Fitting a helical minibinder to a Microbacterium testaceum dehydrogenase

How does a small helical protein grip a surface where aromatic rings lie beside exposed backbone and polar side chains? Whatever it covers must give up water, and something has to repay that cost. Our target is a Microbacterium testaceum protein, or possibly one domain of it, annotated as an anaerobic dehydrogenase of a typically selenocysteine-containing kind. Every structure and binding outcome here is computed rather than measured.

Here is the target: MAAGKKRKGKRVDVEFKNTALTDALQTQDMAAIAFALRHGPTVVPLMRAGDADNPLDMGEVWTYRDPNTGQLALLLFSDAAHKPATLPPHIALQSPQWLRTFLGMHEEELTTVFIDIAGPHPIQASPADLIAALDA

And here is the 63-residue starting binder: NPVSEDDEEMERLLDEQEAAVNEERERLLAELEEEGDPDAYFRIAWELEQRLRAIRYRRARSR

Folding the sequences together gives this model.
């Protein structure tokens, strides 16, 4: 199913795409992926609609916990269309600065980060590796 | 790289394994997304991504 393009008629979250990141993921070029992460927003799935009191709170972000290992994954998307429909529809477009701060604050809780886990070119990285990419 | 027949066979095998995992991933995730079960969706997505990473590591090591 192609991404829904319904219903926000402006630079709407459901139709957002970080083209540089999407292109970099297709090539699996880590330098290009790092550059794209530093220079554009990512799509972050949220637990609920509406403005968060603290957008850096782990509880505002939809994360996946593996029931077998207890490991906790942050899910990021380069394109709103890559977010699976099984998740709630709520997303935020978050800056590289938000991402850097969020990873630093929650590094002890997060085991891993996926980018585009549901897409054709997923990538997985540790929070430490992503922090290094954002700081480069 | 001056490849032996064994090296070319290994590259072909890894290509086939990766294609098979990607094809399975696309099919299974499409089905799970339609069923609306996020726990099953991400359990399978995580497992399949680990299989893809394992193939990528084997390819990198074999070069």
């Amino acid at each position: 199913m192609a991404a829904g393009k319904k219903r926000k008629g402006k630079r709407v979250d459901v139709e957002f795409k970080n083209t540089a990141l999407t292109d970099a993921l297709q090539t699996q070029d880590m330098a290009a992926i790092a550059f794209a992460l530093r220079h554009g927003p990512t799509v972050v799935p949220l637990m609920r609609a509406g403005d968060a009191d603290n957008p850096l709170d782990m509880g505002e972000v939809w994360t996946y916990r593996d029931p077998n290992t207890g490991q906790l994954a942050l899910l990021l998307f380069s394109d709103a269309a890559h977010k699976p429909a099984t998740l709630p529809p709520h997303i935020a477009l978050q800056s590289p600065q938000w991402l850097r701060t969020f990873l630093g604050m929650h590094e002890e809780e997060l085991t891993t980060v996926f980018i585009d886990i549901a897409g054709p070119h997923p990538i997985q990285a540790s929070p430490a590796d992503l922090i290094a990419a954002l700081d480069a | 790289n001056p490849v032996s027949e064994d090296d070319e066979e290994m590259e072909r095998l890894l290509d086939e394994q990766e294609a098979a995992v990607n094809e399975e991933r696309e099919r299974l995730l499409a089905e799970l997304e339609e069923e609306g079960d996020p726990d099953a969706y991400f359990r399978i997505a995580w497992e399949l991504e680990q299989r893809l990473r394992a193939i990528r590591y084997r390819r990198a090591r074999s070069r």

The binder's second helix lays Phe42 and Trp46 against the target's strands and Tyr41 against its loops, while the first helix reaches loop backbone through Arg25 and Glu33. Each variant is made from the current lead, initially this design, and compared with it.

Given E49V, the variant is expected to far surpass the starting design in binding. The binder's Glu49 touches only the target's Phe114, whereas valine meets Phe114, Ile117 and Pro122. That is a nonpolar patch, and the likely gain comes from covering it without stripping water from a carboxylate. This variant becomes the current lead.

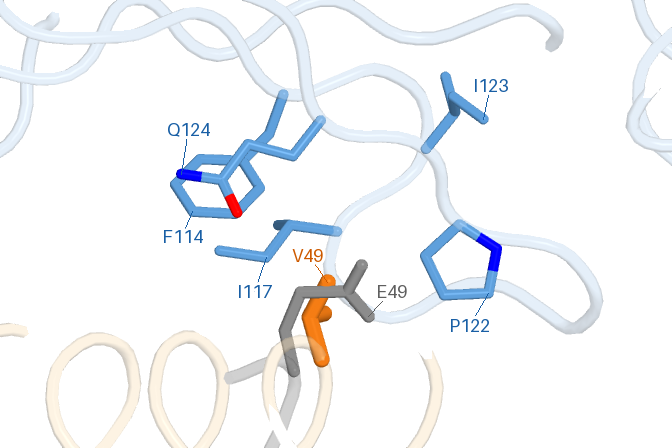
E49V beside the target's Phe114, Ile117 and Pro122, with the old side chain gray, the new one orange and target residues blue. Here and below, any dashes link polar atoms that lie close in one sampled model; the text goes by what most predictions agree on, which may be fewer bonds.

With R56S, predicted binding is preserved. The binder's arginine hydrogen-bonds to the target's Gln28 and the backbone of Pro122, and serine holds neither. Perhaps those bonds barely improve on what water offers. We keep the current lead, as we do after any tie.

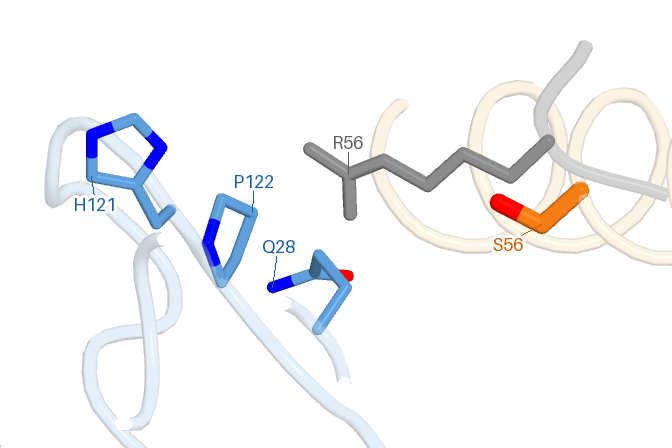
R56S with the target's Gln28, His121 and Pro122.

The computed effect of L29I, E33Q and R53K together is a large drop in binding. Ile29 still meets the target's Ala118, but Gln33 loses the hydrogen bond to Ala85 backbone, and Lys53 only grazes Gln124, to which arginine was bonded. Loosening two separate contacts may be costly, though we cannot single out one edit.

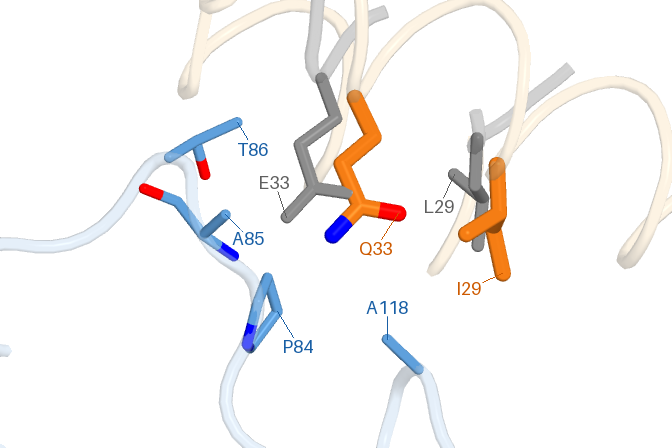
E33Q and L29I near the target's Ala85, Thr86 and Ala118.

Y41S in the binder is expected to lower affinity sharply. Tyrosine spans the target's Pro84, Thr86 and Ala118, bridging two loops. With serine, the complex has no reliably predicted arrangement, which suggests that the ring's bulk helps seat the helix.

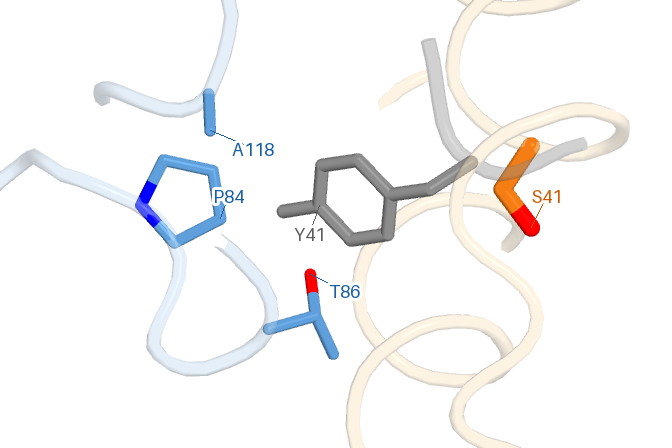
Y41S with the target's Pro84, Thr86 and Ala118.

Given R25Y, F42A and W46V, we expect binding to fall short of the current lead. Tyr25 gives up arginine's bonds to the backbone of the target's Ile117 and Gly119. Ala42 retains only Tyr64 from a broad hydrophobic pocket, and Val46 reaches Ile117 but loses Gln71, Ala73 and Thr112. Any of these losses could contribute.

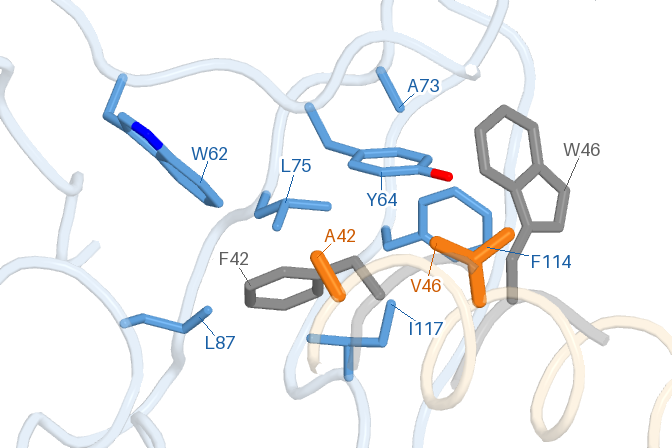
F42A and W46V among the target's Trp62, Tyr64, Leu75 and Phe114.

With V49F, modelled binding holds steady. The ring keeps the target's Phe114 and Pro122, trading Ile117 for Ile123 and Gln124. The patch apparently accepts more than one nonpolar shape, with no reward for extra size.

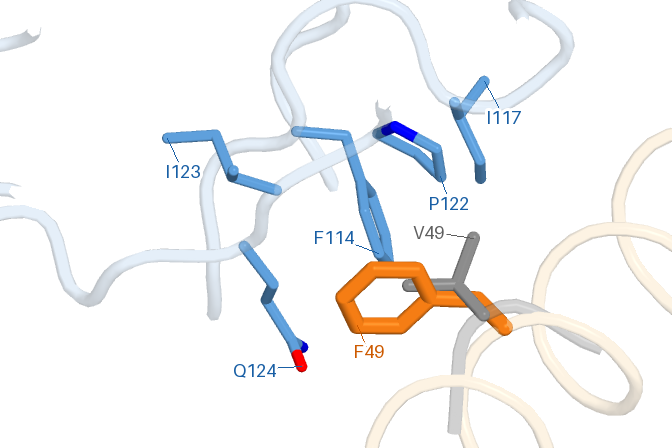
V49F with the target's Phe114, Ile117, Pro122, Ile123 and Gln124.

The combined effect of D39N, Q50E and R53E is stronger predicted binding. Asn39 keeps aspartate's packing and backbone hydrogen bond with the target's Tyr64, while Glu50 and Glu53 bond to Gln124 as their predecessors do. The contacts therefore don't explain the gain. The binder becomes more negative, and carboxylates are good acceptors for a glutamine amide, but either explanation is conjecture. All three edits join Val49 in the current lead.

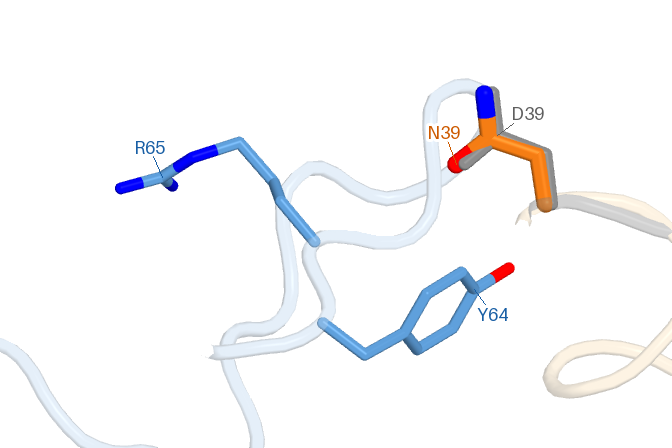
D39N beside the target's Tyr64 and Arg65.

L32A, R43Q and L48A together are expected to leave affinity intact. Neither binder leucine has a lasting target contact, and position 43 only skims the region around the target's Tyr64 and Asp66, before and after. The binder's Arg25 and Leu29 shed some contacts, at no evident cost.

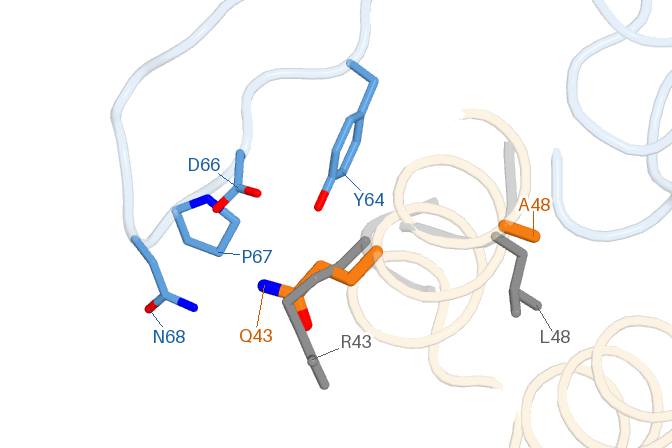
R43Q and L48A, with the target's Tyr64, Asp66, Pro67 and Asn68.

Given V49E, the variant is expected to bind far more weakly than the current lead. The restored glutamate touches the target's Phe114 and Pro122 but loses Ile117, and the binder's Arg25 and Leu52 stop packing against Pro122. We have now seen this exchange in both directions, which strengthens the inference that the patch disfavors a carboxylate.

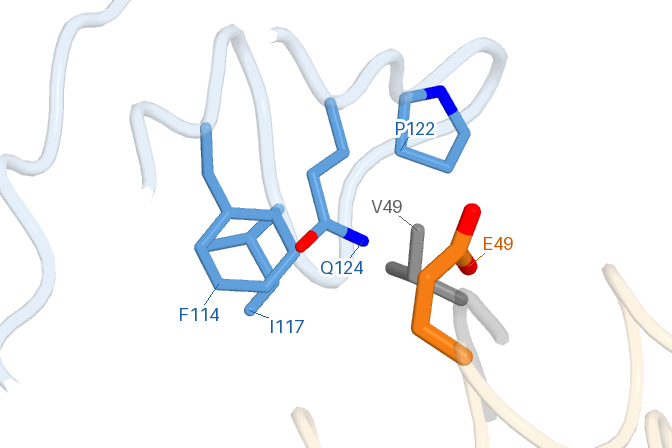
V49E with the target's Phe114, Ile117 and Pro122.

With P38I, predicted binding stays level. Proline and isoleucine both rest against the target's Trp62, so either hydrocarbon side chain seems adequate there.

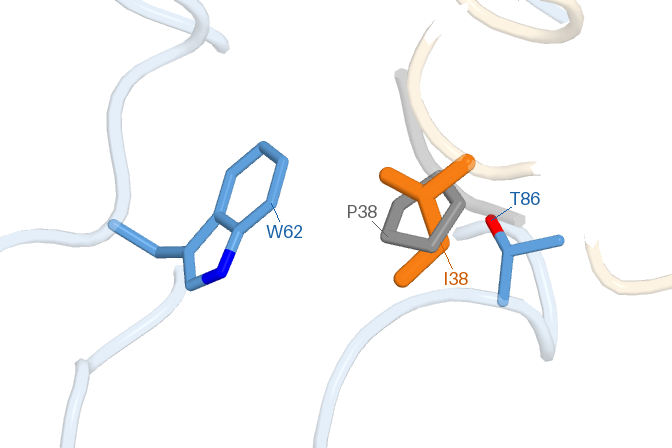
P38I beside the target's Trp62 and Thr86.

The modelled effect of Y41F, F42W and R56T is a steep loss of binding. Phe41 keeps tyrosine's partners, Trp42 keeps all of phenylalanine's except the target's Thr86, and Thr56 loses arginine's hydrogen bonds. The binder's Pro38 and Asn39 also lose packing on the target's Trp62 and Tyr64. Since serine at 56 was tolerated earlier, crowding by tryptophan or the missing tyrosine hydroxyl seems more plausible, but neither is isolated.

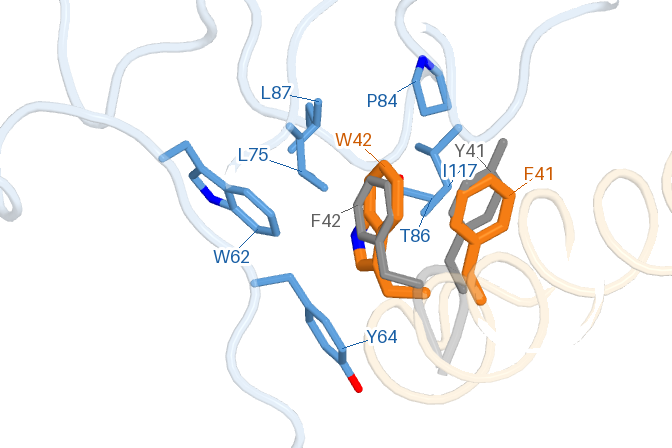
F42W and Y41F among the target's Trp62, Tyr64, Pro84 and Thr86.

E8R in the binder is expected to leave affinity essentially unchanged. It reverses a charge on the first helix, but neither side chain engages the target.

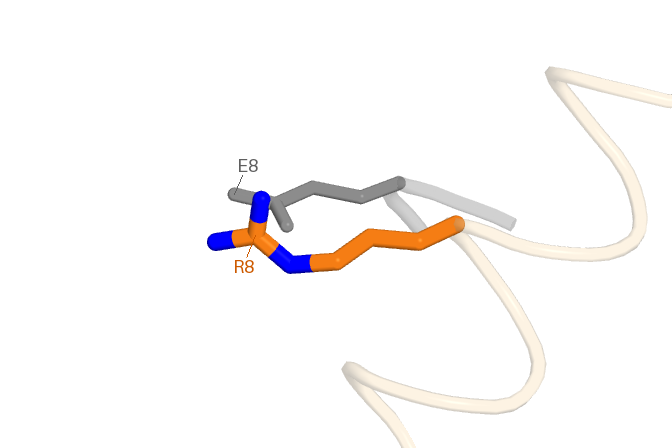
E8R, with no target residue close enough to draw.

Given L48A alone, the variant should equal the current lead in predicted binding. Neither leucine nor alanine holds the target here. The binder's Arg25 loses its bond to the target's Ile117 backbone, again with no apparent penalty.

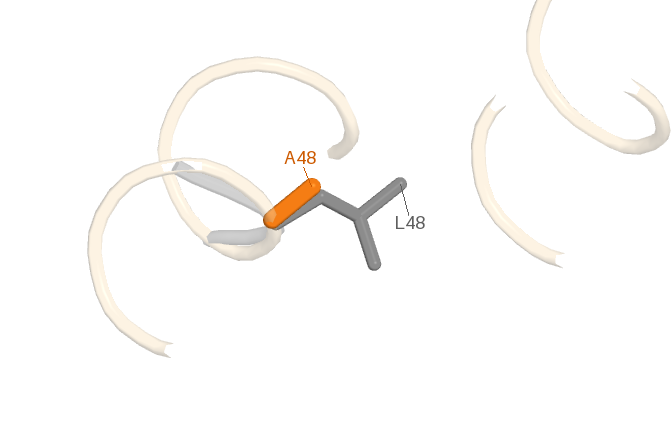
L48A, with no target residue near enough to show.

With S4T, computed binding is maintained. Threonine adds a methyl group at the start of the binder's first helix, where neither residue makes a steady target contact.

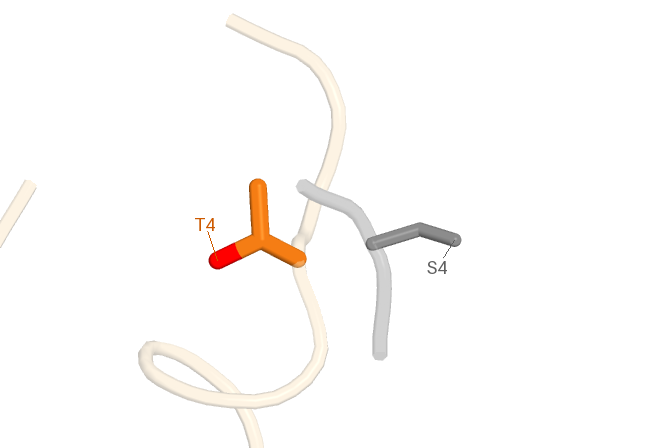
S4T, with no target residue within drawing range.

The effect of N1G on predicted binding is negligible. The binder's N-terminal residue stays clear of the target with or without a side chain.

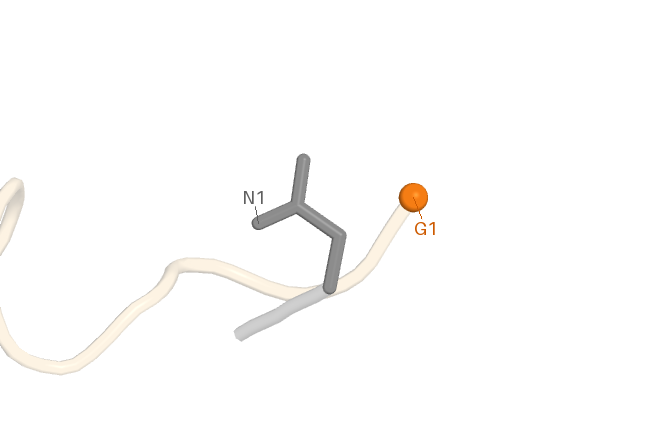
N1G, with the old binder laid onto the new pose and no target residue close enough to draw.

E33L, D37F and E53M together are expected to lower affinity. Leucine's side chain cannot replace glutamate's hydrogen bond to the target's Ala85 backbone, and Phe37 loses aspartate's faint touch on Thr86. Met53 packs against Ile123 and Gln124 but forfeits the hydrogen bond to Gln124. Nonpolar replacements may suit these polar partners poorly, though their separate effects are unknown.

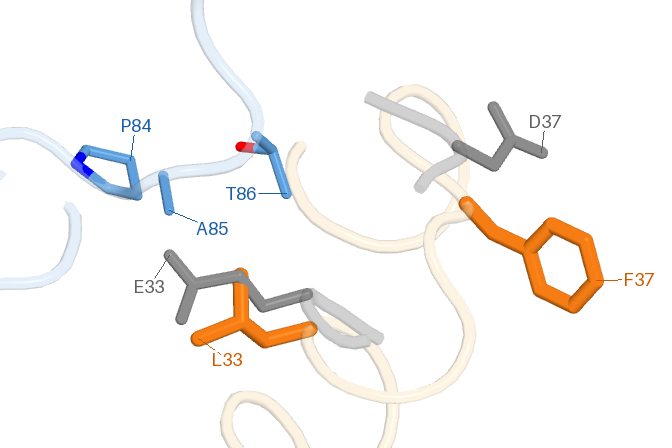
E33L and D37F near the target's Pro84, Ala85 and Thr86.

Given N39E, F42V and V49M, we expect weaker binding than the current lead's. Glu39 loses the backbone hydrogen bond to the target's Tyr64, and Val42 reaches only Trp62, Tyr64 and Leu75. Met49 trades Ile117 for Ile123 and Gln124, while the binder's Glu53 loses its bond to Gln124. These changes arrive together, so the cause stays open.

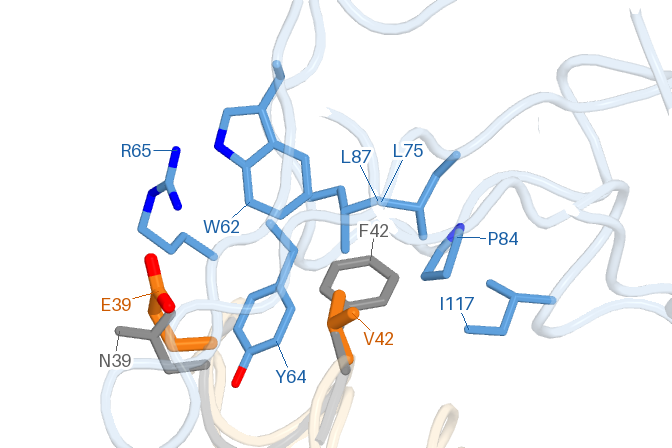
F42V and N39E with the target's Trp62, Tyr64, Arg65 and Leu75.

With E33Q alone, predicted binding is preserved. This time glutamine keeps both the packing and the hydrogen bond to the target's Ala85 backbone, so the charge seems dispensable. That points toward L29I, R53K or the combination in the earlier loss, although the current lead has changed since then.

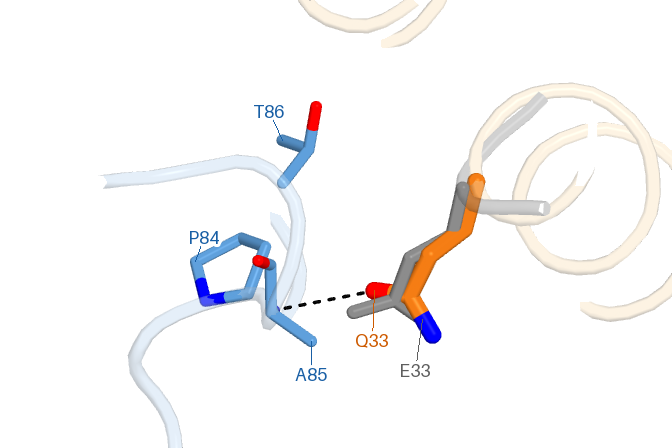
E33Q with the target's Pro84, Ala85 and Thr86.

The computed effect of F42V alone is binding comparable to the current lead's. Valine keeps the target's Trp62, Tyr64 and Leu75 but gives up Pro84, Thr86, Leu87 and Ile117. The binder's Pro38 now reaches Leu87, perhaps compensating. Phenylalanine's many contacts apparently overstate its importance, and the loss with N39E and V49M probably needs at least one of those edits.

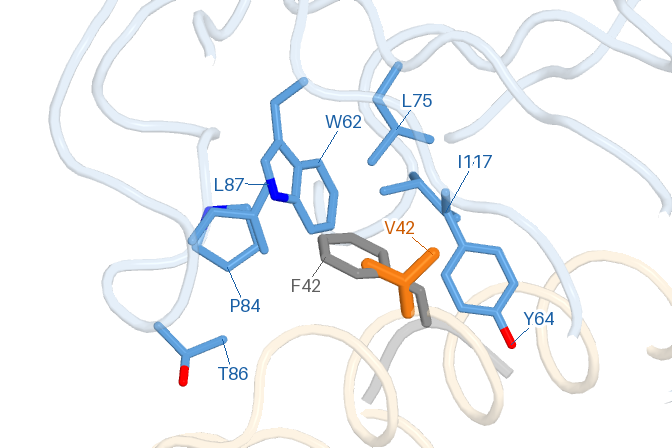
F42V among the target's Trp62, Tyr64, Leu75, Leu87 and Ile117.

The best design overall carries E49V, D39N, Q50E and R53E. It has a confidently modelled interface and is predicted to bind far better than the starting design.

Here is its sequence: NPVSEDDEEMERLLDEQEAAVNEERERLLAELEEEGDPNAYFRIAWELVERLEAIRYRRARSR

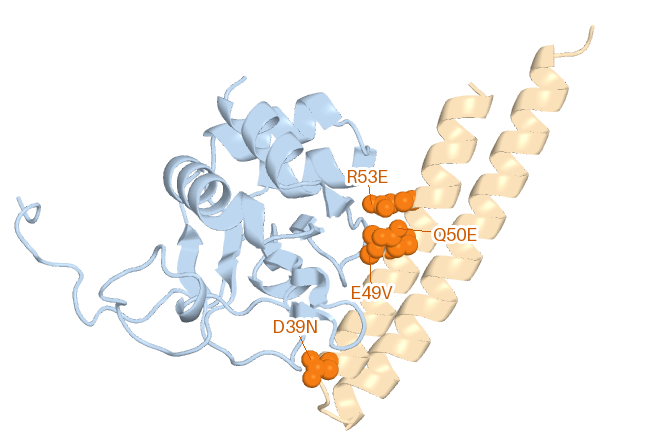
The final complex, with the target pale blue, the binder pale orange and side chains that differ from the start as orange spheres.

So what does this target want? The predictions most clearly favor a nonpolar side chain at binder position 49, valine or phenylalanine, against the target's Phe114 and Pro122, and a bulky residue such as tyrosine at 41, across Pro84, Thr86 and Ala118. Phenylalanine or valine serves at 42, against the target's Trp62, Tyr64 and Leu75. The binder's Trp46 covers the neighboring strands and Arg25 bonds to loop backbone, though neither is tested alone.

Around that core, the predictions favor hydrogen-bonding partners: glutamate or glutamine at binder position 33 for the target's Ala85, and, as a set, Asn39 at the target's Tyr64 with Glu50 and Glu53 at its Gln124. Binder positions 1, 4, 8, 38, 48 and 56 tolerate the single edits tried. The predictions argue against a carboxylate at 49 or a residue as small as serine at 41 and, more tentatively, against tryptophan at 42 or trading the polar contacts at 33 and 53 for nonpolar bulk.